User: The target is the MpsC domain-containing protein of the Na+-translocating membrane potential-generating system from Candidatus Epulonipiscium sp.

Target sequence: MKQNKEKLSKIIDEILTYLFSIGATDISVRVQEKEKEFIVHIQSDFALGHEKKIKQMSKFLNVPRQRDMEEYYWNLTGTSHVGKELFVVGIMIDRVEISTEGQQLEIYLYRQK

Starting nanobody, numbered sequentially like the target: QVQLQESGGGLVQAGGSLRLSCAGSGRTDDILGMAWFRQAPGKEREFVSSILLIDDSTVYRDSVKGRFTIARDNAANAVYLQMNSLKPEDTAVYYCAATLEGERRMYWGQGTQVTVSS

In silico complex, binder last:
């Protein structure tokens, strides 16, 4: 399927939607295309009191990538269930790194081509 | 640690039906989703259907849509695959798989054989 960049856009969209739900007001996104993978680097603030939701995001994103399942999930029209959208992102990425310092959040997402 | 056990496989004539079940034991509270995969001799394992336990939303591969139904049986803590209008091309070993939150590995059952004769 030639939709790698569309899937990447879907991944970024779902992450941004989640960050807004935890009170983000300043988000930067950097996308790098390397020879064999994409790297997405996201930096964001978040509102006080949402530390559990960041932990929840980490748990849903840290699932194994499922290349054949992603073909059936990536273009679903969503329900409003937030865990489903994060799970869909998680099965489309090979690795995620999430860290916080104060009310600042940093995310690295890795997707092999 | 999750252990998965499939059951319900067997021999059936084309057009017939089978119900597969998958029962989990161990860390079942952490399961985010369960899926069925199948593998015919000499072919790669392929996705059949999945259910997210968060909201019971379901996904099917195109070739089984409308014929197969995946559902959760909360009373038995099991997931099943109702397979109707079976075709010889559905012949395969069917594997149950689970994804646990925060773990980057799939848990797999041992598989159950489904054979559809013409």
């Amino acid at each position: 399927m030639k939709q790698n960049k569309e899937k990447l856009s879907k991944i970024i969209d779902e992450i941004l939607t989640y960050l807004f739900s935890i009170g983000a007001t300043d988000i930067s996104v950097r996308v790098q295309e390397k020879e064999k993978e994409f790297i997405v680097h996201i930096q964001s603030d978040f509102a006080l009191g949402h530390e559990k939701k960041i932990k929840q995001m980490s748990k849903f994103l840290n699932v194994p990538r499922q290349r054949d399942m992603e073909e059936y999930y990536w273009n679903l029209t969503g329900t409003s269930h937030v865990g489903k959208e994060l799970f869909v992102v998680g099965i489309m990425i090979d690795r995620v790194e999430i860290s916080t310092e104060g009310q600042q959040l940093e995310i690295y997402l890795y997707r092999q081509k | 640690q999750v252990q998965l056990q499939e059951s319900g496989g067997g021999l059936v004539q084309a057009g017939g039906s089978l119900r597969l079940s998958c029962a989990g034991s161990g860390r079942t509270d952490d399961i985010l989703g369960m899926a069925w995969f199948r593998q015919a001799p000499g072919k790669e394992r392929e996705f059949v259907s999945s259910i997210l336990l968060i909201d019971d939303s379901t996904v099917y591969r195109d070739s089984v849509k409308g014929r197969f139904t995946i559902a959760r049986d909360n009373a038995a803590n099991a997931v099943y695959l109702q397979m109707n209008s079976l075709k010889p091309e559905d012949t395969a070993v069917y594997y149950c798989a689970a994804t646990l939150e925060g773990e980057r590995r799939m848990y797999w059952g041992q598989g159950t054989q489904v054979t559809v004769s013409s």

Expert: All structures and binding effects here are computed predictions, not measurements.

User: Should the nanobody mutation D29S be avoided?

Expert: Not necessarily; it's predicted to be neutral. Neither aspartate nor serine at this CDR1 position keeps steady contact with the target. The starting design remains the baseline.

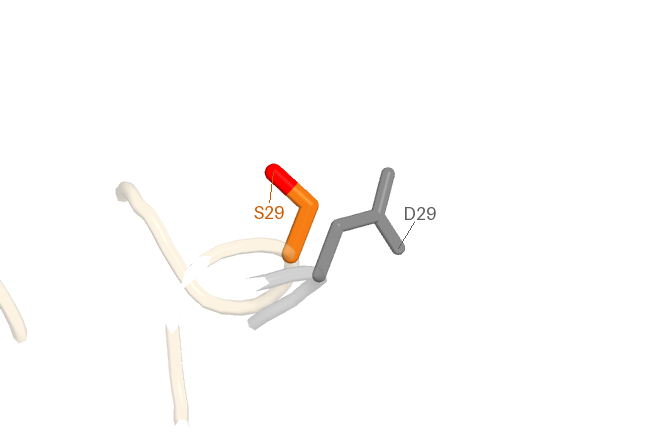
D29S, with no target residue near enough to draw; close-ups show old side chains in gray, new ones in orange and target residues in blue. These views use one predicted model apiece and draw its polar contacts as dashes; the text follows the consensus of the predictions, so the two can differ.

User: Is E103W likely to harm binding?

Expert: Yes, the predicted harm is large. In CDR3, E103 forms a backbone-to-backbone hydrogen bond with target N62. With tryptophan, no reliable binding arrangement emerges. Its bulk may disturb the loop, though the contacts don't establish that.

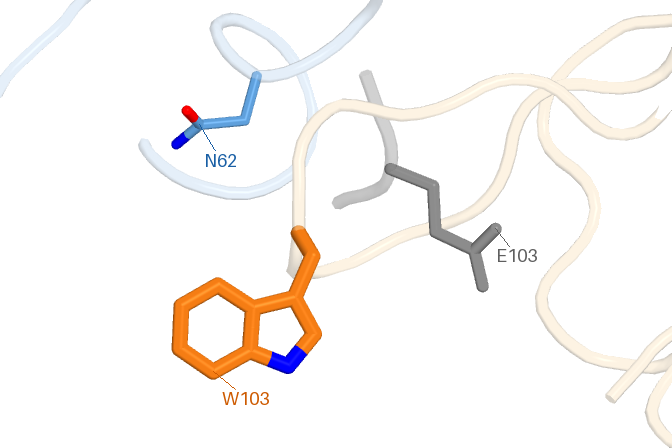
E103W beside target N62.

User: Does L32K make the nanobody less effective?

Expert: Yes, far less, by prediction. L32 in CDR1 rests against target F60 and F87, and the lysine candidate finds no convincing fit. Those aromatic rings probably need a nonpolar partner, since burying a charge is costly.

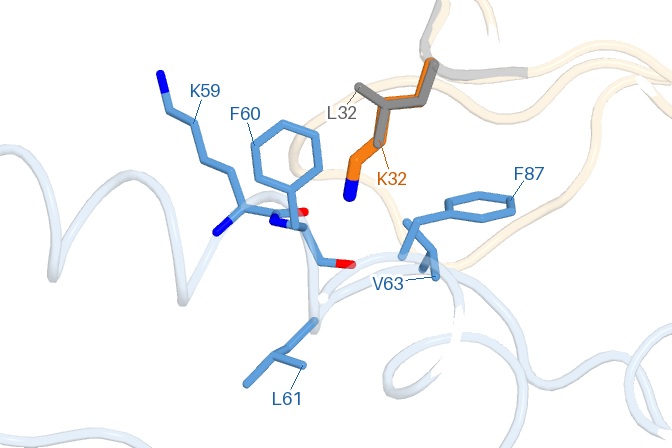
L32K laid onto the baseline pose, near target F60, V63 and F87.

User: Should I avoid D55E?

Expert: Yes, predicted binding drops. D55 in CDR2 touches target H81. The longer glutamate also reaches target K84, but nanobody G102 loses its backbone hydrogen bond to target N62. The extra reach may shift the binder at CDR3's expense.

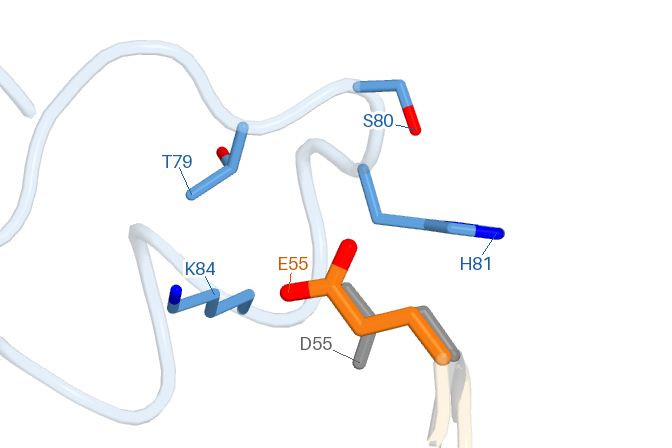
D55E with target H81 and K84.

User: Is L100D likely to be harmful?

Expert: Yes, predicted binding suffers badly. L100 in CDR3 only grazes target N62 and V63, yet aspartate leaves the docking uncertain. Such faint contacts don't explain the loss; leucine may support the loop's shape.

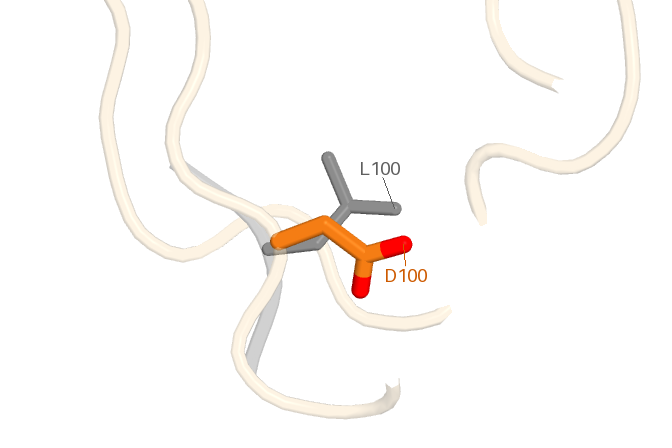
L100D laid onto the baseline pose, with no target residue near enough to draw.

User: Does G102S weaken the binder?

Expert: Yes, it is predicted to be much weaker. The backbone of G102 in CDR3 hydrogen-bonds to the backbones of target K59 and N62. Serine yields no dependable complex, suggesting that this close approach is sensitive to the side chain.

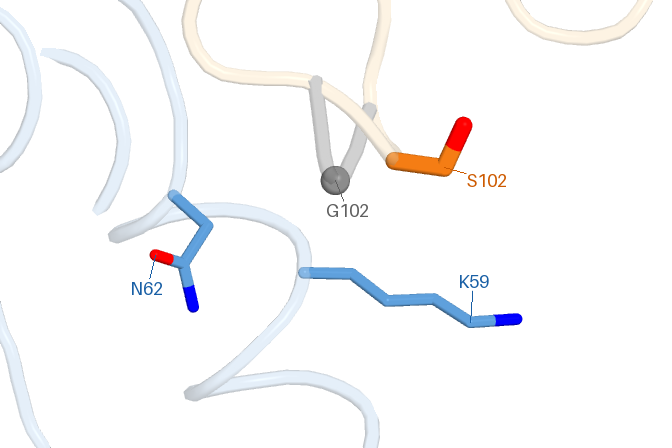
G102S laid onto the baseline pose, beside target K59 and N62.

User: Should L52I together with T99D be avoided?

Expert: Yes, predicted binding falls. In the baseline, L52 in CDR2 lies against target Y73, K84 and F87, while T99 in CDR3 meets target V63 and F87. The candidate docks differently: I52 touches target L76, and D99 hydrogen-bonds to target Y72 and forms a salt bridge with K84. A charge on a nonpolar patch could drive the rearrangement, but the pair doesn't isolate either mutation.

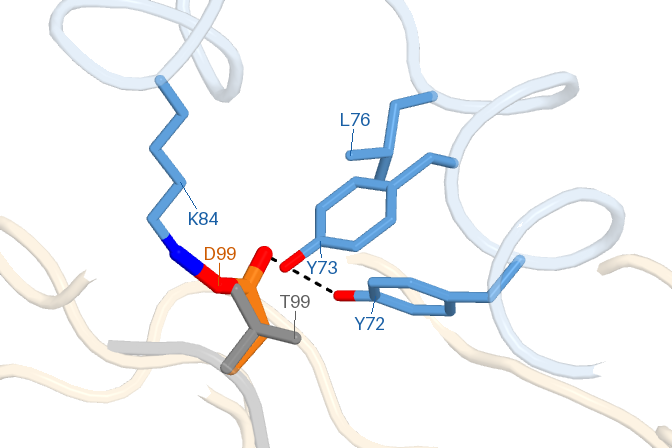
T99D with the old binder laid onto the new pose, near target Y72, Y73, L76 and K84.

User: Is D55M with E103Y likely to hurt?

Expert: Yes, the pair is likely harmful. M55 trades target H81 for K84, while Y103 keeps the backbone bond to target N62, so an aromatic ring can fit there. Nanobody I54 slips from target G83 to K84, L52 loses K84, and G102 loses its bond to target N62. Neither mutation can be blamed alone.

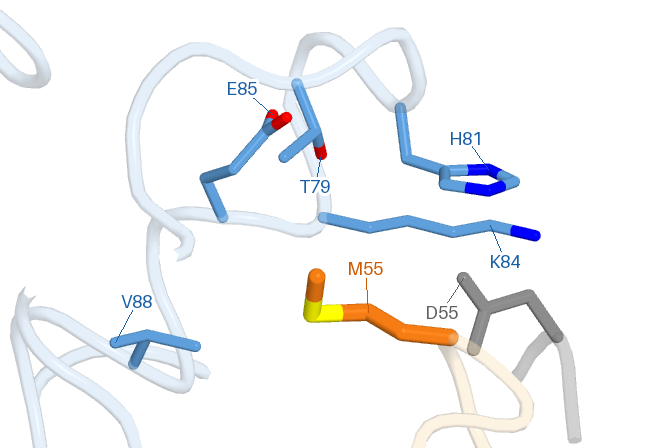
D55M with target H81, K84 and V88.

User: Does R104Y make the binder less effective?

Expert: Yes, the expected loss is large. R104 in CDR3 lies along target N62 and R95 and hydrogen-bonds to the backbone of target D94. Tyrosine gives no trustworthy placement, perhaps because its rigid ring cannot copy arginine's flexible, polar reach.

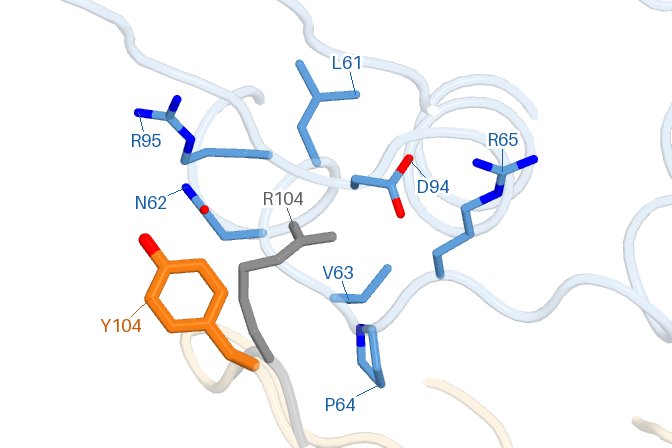
R104Y laid onto the baseline pose, near target N62, D94 and R95.

User: Should G102N be avoided?

Expert: No, it boosts predicted binding. Asparagine keeps glycine's backbone bond to target K59, and a different hydrogen bond to target N62 replaces the backbone-to-backbone one. Its amide plausibly suits this polar spot, and it tolerates glycine-like backbone angles better than serine does. This candidate becomes the baseline.

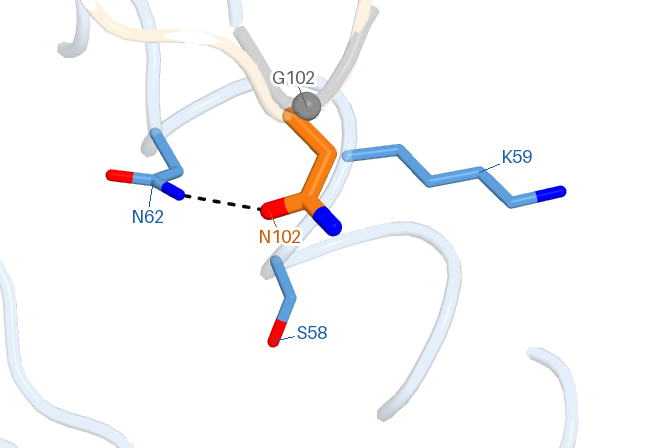
G102N with target S58, K59 and N62.

User: Is N102T likely to be harmful?

Expert: Yes, severely, according to the prediction. N102 bonds to target K59 and N62, whereas threonine leaves no credible bound arrangement. As with serine, a short hydroxyl side chain seems a poor substitute, and threonine's branching may also strain the loop.

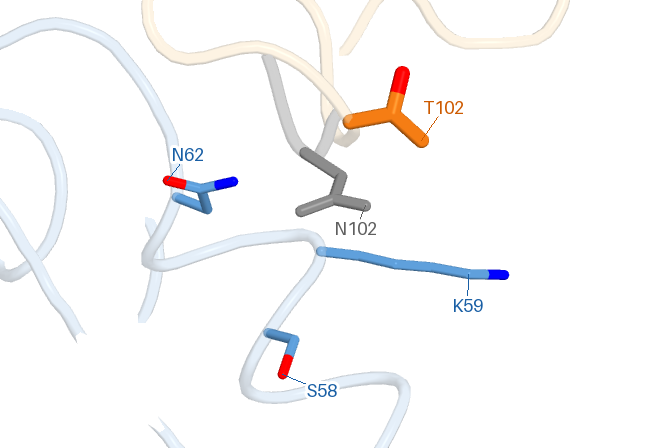
N102T laid onto the baseline pose, near target S58, K59 and N62.

User: Does G33N with S50G reduce effectiveness?

Expert: No, the pair is predicted to be more effective. G33 in CDR1 has no steady contact, but N33 hydrogen-bonds to target Y73 and nestles against it and F87. In CDR2, S50 gives up its own bond to Y73, which glycine only brushes. Nanobody F47 gains contact with Y73 and a backbone hydrogen bond to target D68, and D55 swaps target H81 for a salt bridge with K84.

Glycine may make room for asparagine to take over at Y73, though their contributions aren't separated. Both enter the baseline.

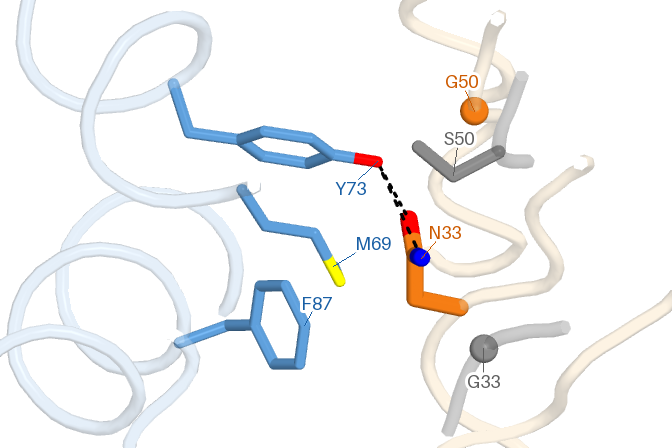
G33N and S50G with target M69, Y73 and F87.

User: Should L52I on its own be avoided?

Expert: No, predicted binding improves. Isoleucine keeps leucine's contacts with target Y73, K84 and F87, while nanobody I54 gains contact with K84, and D55 settles against target H81 and K84. The different branching may seat CDR2 more snugly. This casts suspicion on T99D in the earlier pair, although the baseline has since changed. L52I is carried forward.

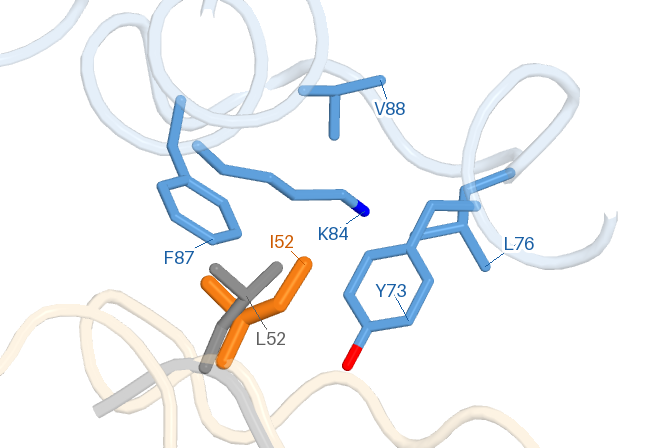
L52I with target Y73, K84 and F87.

User: Is G50Y likely to harm binding?

Expert: Yes, it is likely harmful. Where glycine skims target Y73, tyrosine leans on target M69. Nanobody N33 loses its bond and contact with Y73, and F37 loses M69. Nanobody I52, I54 and T99 gain contacts with target L76, F87 and P64, respectively, but the ring apparently displaces more useful ones.

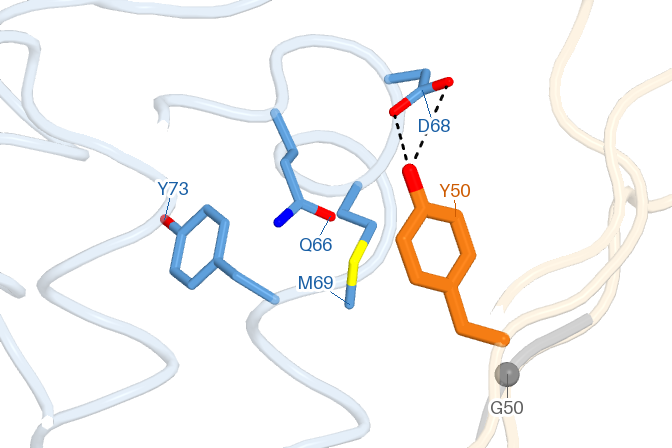
G50Y with target D68, M69 and Y73.

User: Does G50L leave the binder less effective?

Expert: Yes, much less, as modelled. Leucine presses against target Y73 more fully than glycine, but nanobody N33, F47 and V59 all lose their close fit with that ring. New contacts from nanobody T99 to target P64 and Q66 don't compensate. Both substitutions suggest that bulk here crowds out Y73's other partners.

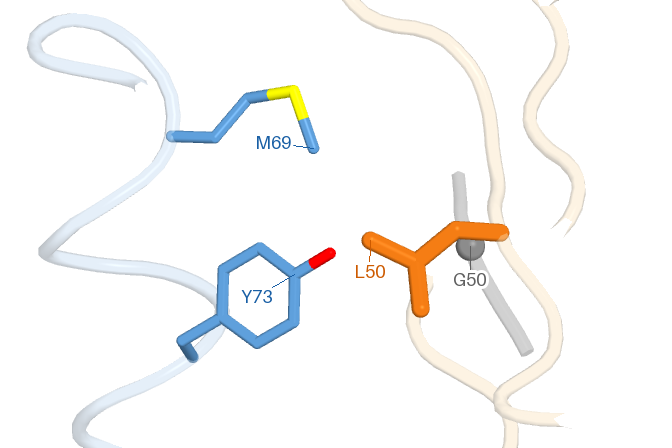
G50L with target M69 and Y73.

User: Should I avoid I52W?

Expert: Yes, predicted binding drops sharply. Tryptophan keeps target K84 and F87 but exchanges Y73 for G83. Nanobody I54 loses G83 and K84, and N33 no longer rests against Y73. Despite a new hydrogen bond from nanobody R61 to target Y72, the ring seems too large for this space.

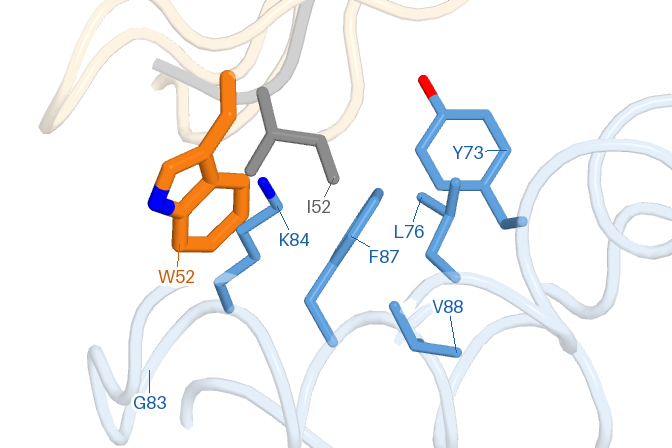
I52W with target Y73, G83, K84 and F87.

User: Is I51S likely to be harmful?

Expert: No, it is likely neutral. Either residue at this CDR2 position makes only glancing contact with target Y73. Nanobody I54 gains target F87 while S57 loses a hydrogen bond to target K84, changes that may offset each other. The baseline keeps I51.

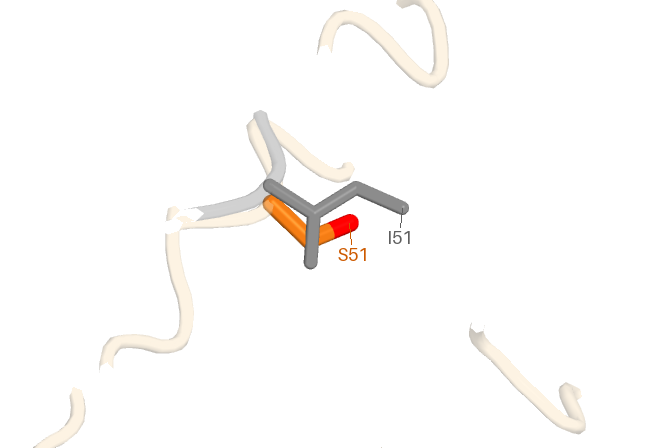
I51S, with no target residue near enough to draw.

User: Which design is best overall?

Expert: The one carrying G33N, S50G, L52I and G102N. It has a confidently modelled interface and is predicted to bind far better than the start.

Final sequence: QVQLQESGGGLVQAGGSLRLSCAGSGRTDDILNMAWFRQAPGKEREFVSGIILIDDSTVYRDSVKGRFTIARDNAANAVYLQMNSLKPEDTAVYYCAATLENERRMYWGQGTQVTVSS

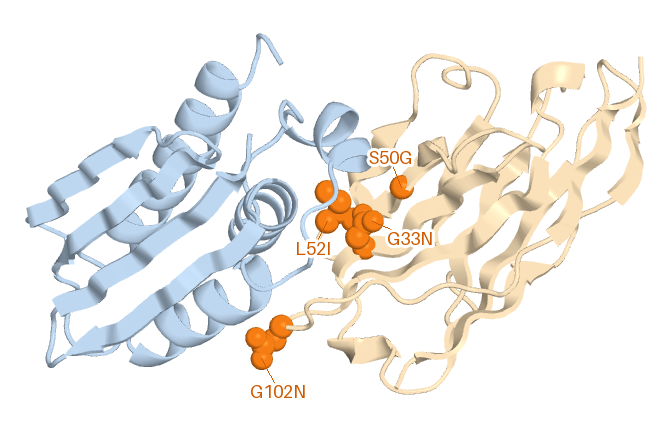
The final complex, with the target pale blue, the binder pale orange and the changed side chains as orange spheres.

User: What does this target want from a binder?

Expert: The predictions favor modest nonpolar side chains against its aromatic residues: nanobody L32 at target F60 and F87, and I52 at target Y73, K84 and F87. Nanobody N33 supplies a hydrogen bond to Y73, with tiny G50 apparently leaving room. Nanobody F37, F47 and V59 cover the patch around target M69, Y72 and Y73, though their alternatives are untested.

At the polar edges, they favor nanobody D55, which forms a salt bridge with target K84, and a CDR3 that hydrogen-bonds to target K59 and N62 through N102, E103 and R104.

On the nanobody, they disfavor bulk at 50 and 52, lysine at 32, aspartate at 100 and possibly 99, glutamate at 55, serine or threonine at 102, tryptophan at 103 and tyrosine at 104. Positions 29 and 51 tolerate serine. Throughout, a new contact seems to help only when the surrounding fit survives.